# A nanobody against a Flavobacterium CarboxypepD_reg-like protein

An arginine in a loop, flanked by a phenylalanine and a lysine, is the landmark of this site on the CarboxypepD_reg-like domain-containing protein from Flavobacterium. The binder is a 125-residue nanobody, numbered sequentially rather than by an antibody scheme. All structures and binding effects here are computed, not measured.

Target: MKKILIVLFLSLSLFSFSQKLKFKKGIVTVDGVEFVKYNEEGFFTSYSTLNDVEFITVLSTSYEERNQAYYSTPNPSKFGIKPTITKSVYTVKFPKLDKELTTNMFRKDLITAVYKNKILNEDGSINEENVDTFISKYNNENLKLKIN

Starting nanobody: QVQLVESGGGSVQAGGSLRLSCAASGSILMLYDVGWFRQAPGKEREGVAALITNYGITYYADSVKGRFTVSLDNAKNTVYLQMNSLKPEDTALYYCAAWDSGDDDEIEEEDVDYWGQGTQVTVSA

Folding the sequences together gives this model.
Amino acid sequence: MKKILIVLFLSLSLFSFSQKLKFKKGIVTVDGVEFVKYNEEGFFTSYSTLNDVEFITVLSTSYEERNQAYYSTPNPSKFGIKPTITKSVYTVKFPKLDKELTTNMFRKDLITAVYKNKILNEDGSINEENVDTFISKYNNENLKLKIN
Amino acid sequence: QVQLVESGGGSVQAGGSLRLSCAASGSILMLYDVGWFRQAPGKEREGVAALITNYGITYYADSVKGRFTVSLDNAKNTVYLQMNSLKPEDTALYYCAAWDSGDDDEIEEEDVDYWGQGTQVTVSA
């Protein structure tokens, strides 16, 4: 059992069509094929093409909200449940295009979406039209209000 | 790059307590789900405790429930495992781990993004 939860779903995932992303030693692979590079420093992550051209930066910020589980669970502190939860929000920038979005997609979710939406062309250049479509699809203005 | 460093392992008599620490550098642990795994000699590595940071929810293996507590100190960027009422069967190499938060509870051990090197806990009868 690799997590506290049941492992049997792994064998069923052999019939799935989802991409498997791995972040290891500064490289993100998609189904074992190198895709992009990453560098993490505190709340800031940069993503670069395999030719070291930065194309995405991510700034992680957070906000607190009321933890409903605390108020609906008898004796919540016995279970380590706190009255507030900290949620993360990500400002994703395309620095060469001076464009951005606000999202709750982190690391694997974000880069899976980048891959699926073909933000990088096959030659490794950024596809500006696909970036515009990506921002239109994933930008969440409600999250932006929570951090400003 | 993210690095996880465990400390606090050692030898203790049955019934005793230890607190393991795992300090992170290079990234901020509150951005991840975090937890503890252990591997006893001759056994597969198993999950011990997890903290789902988005909602402050904790999970424990049945064998440690009520005895172990996982917690995160954001200011110190450190996750802890408080181990009470230790038994000889708790003897193992304990690893801290961090992985991307998500809705999916089908997380393979191979999907852990960052592992510590491990700290030994030995419980004498």

In the starting model, the binder's CDR3 aspartates D100 and D113 pair with that arginine, target R107. In CDR1, I28 and L31 rest on target F43, and Y32 on target F106 and R107. This design is our first baseline, and every substitution is in the binder.

## Mutant 1

G26->V + I52->V + E110->Y is predicted to impair binding severely. G26 in CDR1 had a backbone hydrogen bond to target G42, I52 had no stable contact, and E110 only grazed target K22. The mutant has no reliable pose, so the cause is unclear.

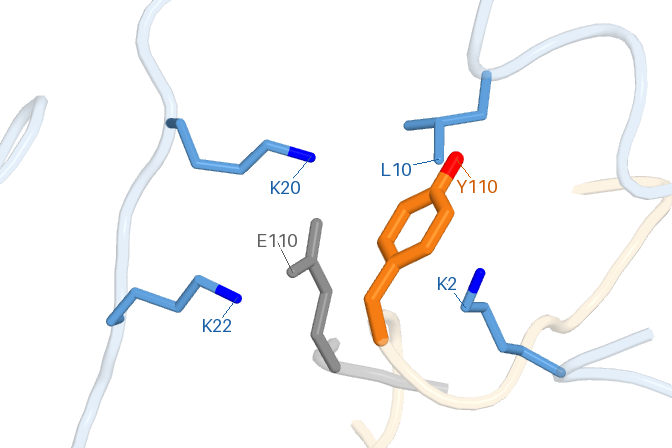
E110->Y laid onto the earlier pose near target K20 and K22, with the old side chain gray, the new one orange and target residues blue. Here and below, any dashes link polar atoms that lie close in one sampled model; the discussion ignores those that don't recur across predictions.

## Mutant 2

With I52->V + T58->D + E108->R, predicted affinity is far lower. The model no longer places the nanobody convincingly. None of these CDR2 and CDR3 residues was in steady touch with the target, so contacts offer no explanation.

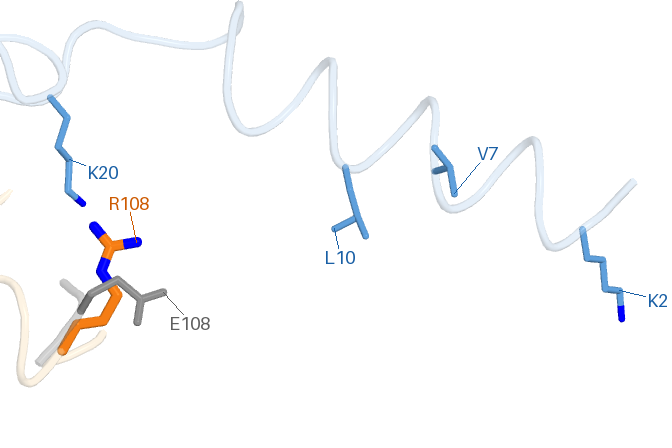
E108->R, with target K2, V7, L10 and K20.

## Mutant 3

G26->F + Y114->W is expected to reduce affinity sharply. In CDR3, Y114 was hydrogen-bonded to target E40 and R107, and tryptophan lacks its hydroxyl. Phenylalanine also adds bulk where G26 meets target G42. Either could matter, but there is no dependable pose to inspect.

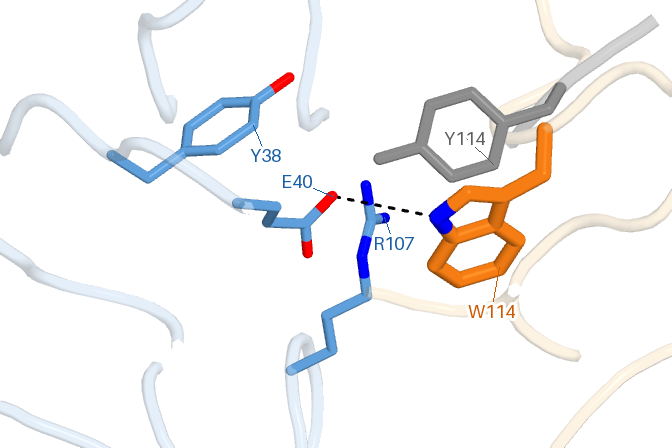
Y114->W, with target Y38, E40 and R107.

## Mutant 4

The modelled interaction gets much weaker with L31->M + I52->G. L31 sat against target F43, S60 and F106, where a flexible methionine may fit less well. Glycine at the noncontacting position 52 could loosen CDR2. The docking becomes too uncertain to distinguish these ideas.

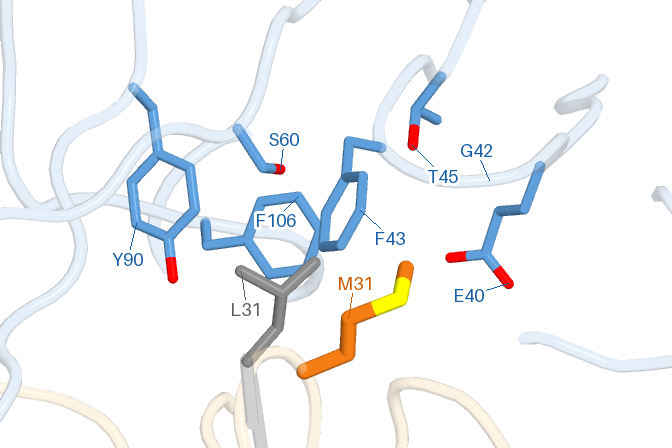
L31->M, with target F43, S60 and F106.

## Mutant 5

N54->R + T58->P is predicted to improve binding greatly. The pose shifts, and P58 packs against target G80 and I81, where threonine had no lasting contact. Binder G56 gains a backbone hydrogen bond to target N67, while Y60 lies against target F79 and bonds to its backbone.

N54 had brushed target residues 85 to 87, but R54 finds no steady partner. The new contacts point toward the proline, although the two changes are not separated here. This becomes the baseline.

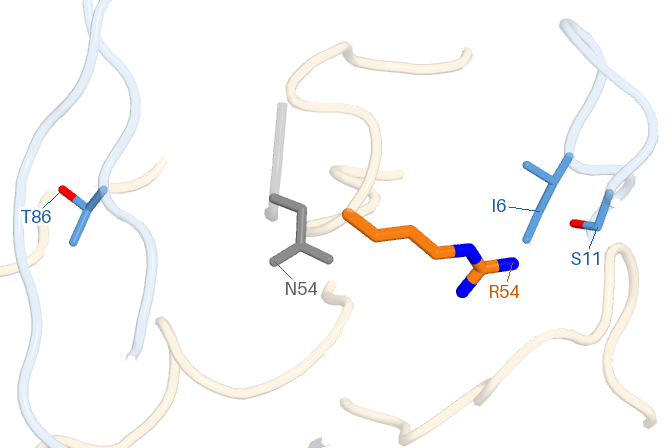
N54->R, with target I6, S11 and T86.

## Mutant 6

L31->A + Y32->W + S101->V is predicted to be very damaging. Alanine still reaches target F106 but loses F43 and S60. W32 keeps the tyrosine's packing without its hydrogen bond to target R107, and position 101 remains marginal. As the pose moves, binder G56 and Y60 also lose contacts. Reduced hydrophobic coverage is one plausible contributor.

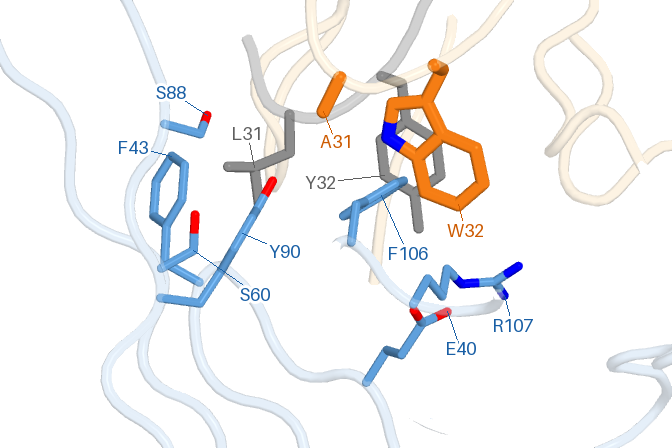
L31->A + Y32->W, with target F43, S60, F106 and R107.

## Mutant 7

V112->E alone is expected to lower affinity drastically. This CDR3 valine only skimmed target K24, which hardly explains the loss of any credible pose. Perhaps it supports the shape of an already acidic loop.

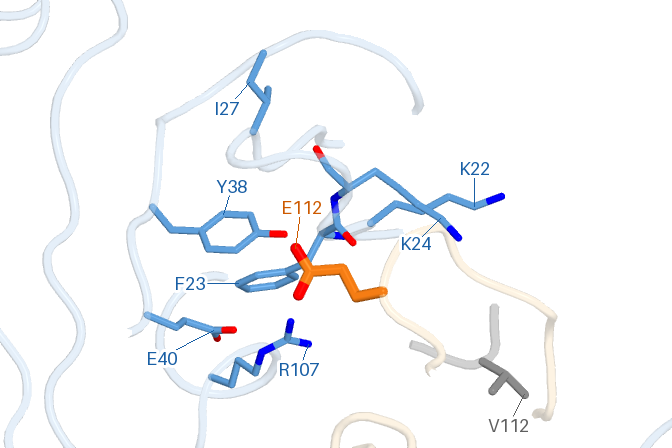
V112->E laid onto the earlier pose, near target K22, K24 and R107.

## Mutant 8

Predicted affinity is lower for G26->H + P58->N. Histidine gives up glycine's glancing contact with target G42, and asparagine loses proline's packing on target G80 and I81. Binder R54 gains a salt bridge to target D109, apparently too little to compensate.

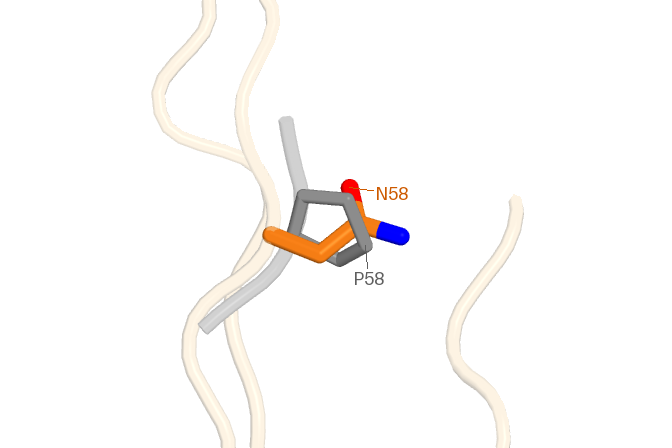
P58->N, with the old binder laid onto the new pose and no target residue close enough to draw.

## Mutant 9

I28->P is predicted to be advantageous. In the baseline, I28 packed only on target G42, whereas proline reaches both G42 and F43. Its compact ring probably suits this loop and may stiffen CDR1. Although binder D111 loses a salt bridge to target K22, this is the new baseline.

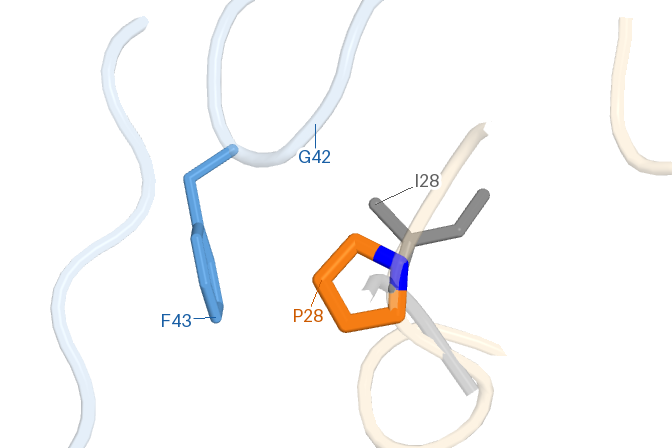
I28->P, with target G42 and F43.

## Mutant 10

L31->P + I107->P weakens the modelled interaction. Like alanine earlier, P31 keeps target F106 but loses F43 and S60, suggesting that leucine's reach matters. Binder I107 had hardly any contact to lose. Y32 gains a hydrogen bond to target R107, but binder M30, G56 and I57 each shed a contact.

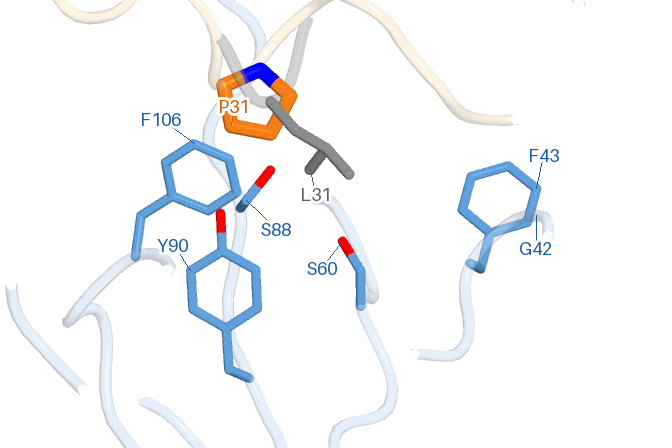
L31->P, with target F43, S60 and F106.

## Mutant 11

M30->F + V34->P is predicted to be tolerated, with essentially no change. Phenylalanine retains methionine's packing on target F43 and T86 and adds S62, while position 34 stays out of contact. The pose shifts and CDR2 loses contacts with target N67, G80 and I81, so gains and losses may cancel. The baseline stays.

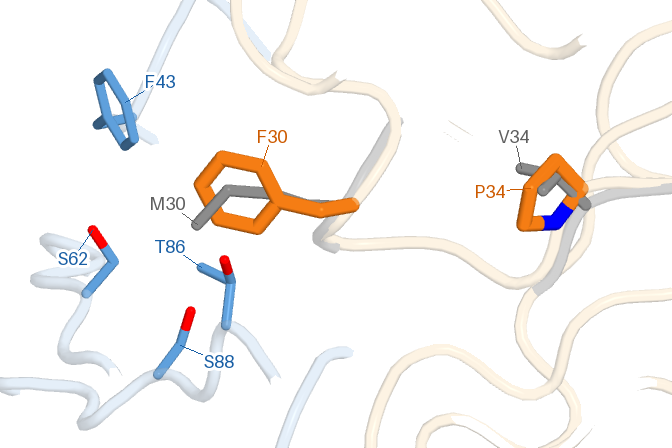
M30->F + V34->P, with target F43, S62, T86 and S88.

## Mutant 12

For G26->S + G56->A, predicted affinity is much lower. Serine preserves the backbone bond to target G42. A56, however, trades glycine's bond to target N67 for packing on I85, and binder I57 and P58 slip off target I81 and G80. This suggests that CDR2 needs its glycine, though that substitution is not isolated.

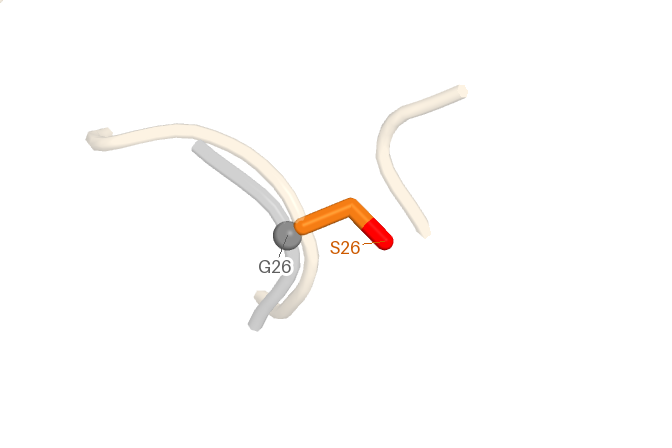
G26->S, with no target residue close enough to draw.

## Mutant 13

The reversion P58->T is predicted to impair binding strongly. Packing on target G80 and I81 disappears, along with the G56 bond to target N67 and packing by binder I57 and Y32. R54 again pairs with target D109, without rescuing the design. This single change suggests that proline both supplies a nonpolar surface and holds its neighbours in place.

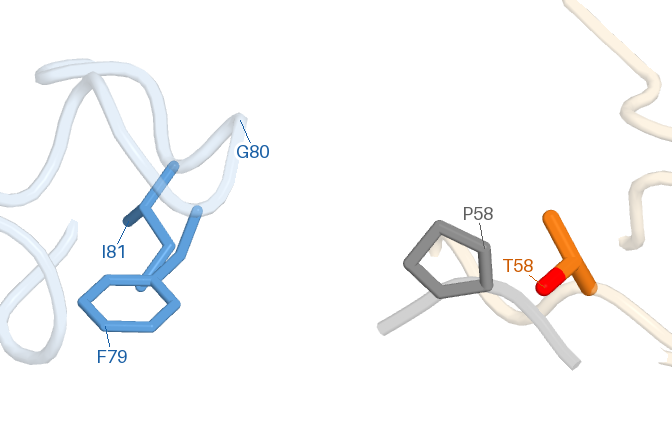
P58->T, with target F79, G80 and I81.

## Mutant 14

D100->R is expected to reduce affinity greatly. The aspartate formed a salt bridge with target R107 and accepted a hydrogen bond from the K108 backbone. Arginine loses both and pairs with target E40 instead, while the pose shifts and CDR1 loses contacts. A positive charge seems poorly suited to this basic patch.

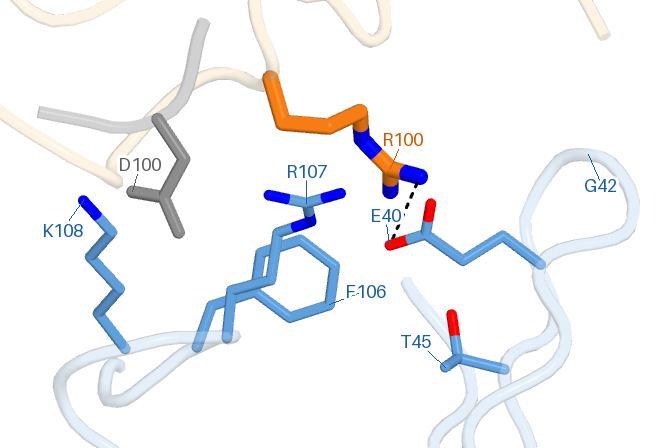
D100->R, with target E40, F106, R107 and K108.

## Mutant 15

S27->R + Y55->L + S101->P is predicted to improve binding. S27 only grazed the target, but R27 forms a salt bridge with E40 and hydrogen bonds to T45 and the G42 backbone. P101 packs on target F106, where serine merely brushed K108, and L55 lightly touches target I85.

In the shifted pose, binder R54 bonds to the target N104 backbone and D113 pairs with target K108. Binder G26, M30 and L31 each lose a contact. The three substitutions share the credit and are carried into the baseline.

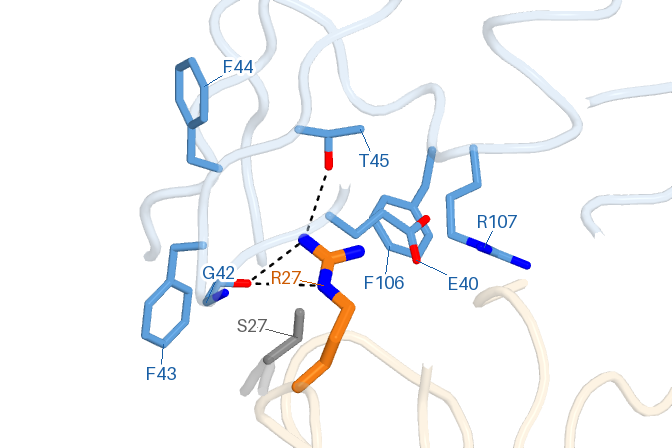
S27->R, with target E40, G42 and T45.

## Mutant 16

With R27->Q + Y59->V + E108->L, the modelled interaction gets weaker. Glutamine still lies against target E40 but loses the salt bridge and both hydrogen bonds. Binder positions 59 and 108 contact nothing steadily, before or after. Losing the arginine is the likeliest cause, although the pose also shifts and CDR2 loses contacts with target N104 and A69.

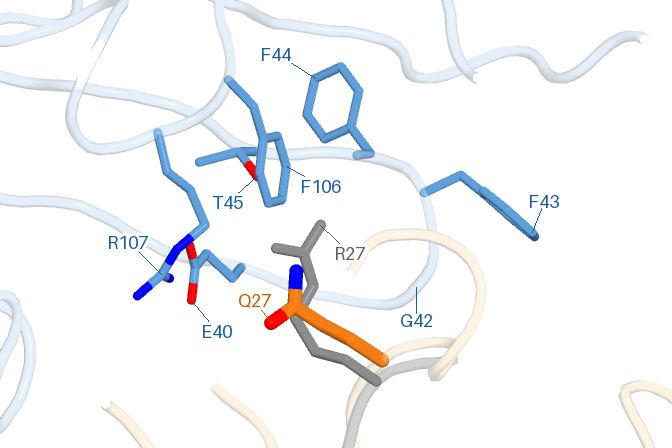
R27->Q, with target E40, G42 and T45.

## What this target wants

The best design is mutant 15, which carries S27->R + I28->P + N54->R + Y55->L + T58->P + S101->P. Its predicted binding is far stronger than the starting design's, and its interface is modelled with confidence.

Final nanobody: QVQLVESGGGSVQAGGSLRLSCAASGRPLMLYDVGWFRQAPGKEREGVAALITRLGIPYYADSVKGRFTVSLDNAKNTVYLQMNSLKPEDTALYYCAAWDPGDDDEIEEEDVDYWGQGTQVTVSA

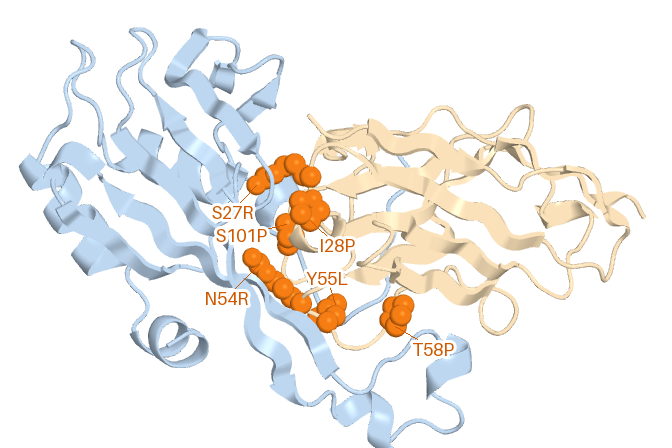
The final complex, target pale blue and binder pale orange, with side chains that differ from the start as orange spheres.

The predictions favor an acid at binder position 100, accompanied by D113, facing target R107 and K108. They also appear to favor arginine at 27, facing target E40. Around target F43 and F106, they favor nonpolar packing from proline at 28, leucine at 31, methionine or phenylalanine at 30, and Y32 and P101. In CDR2, they favor proline at 58 against target G80 and I81, probably helped by glycine at 56, with I57 and Y60 extending the contact.

The clearest things to avoid are arginine at 100, threonine at 58 and glutamate at 112. Shortening L31 or replacing G26, I52, G56 or Y114 also accompanies lower predicted affinity, but only in combinations, so those warnings are less certain.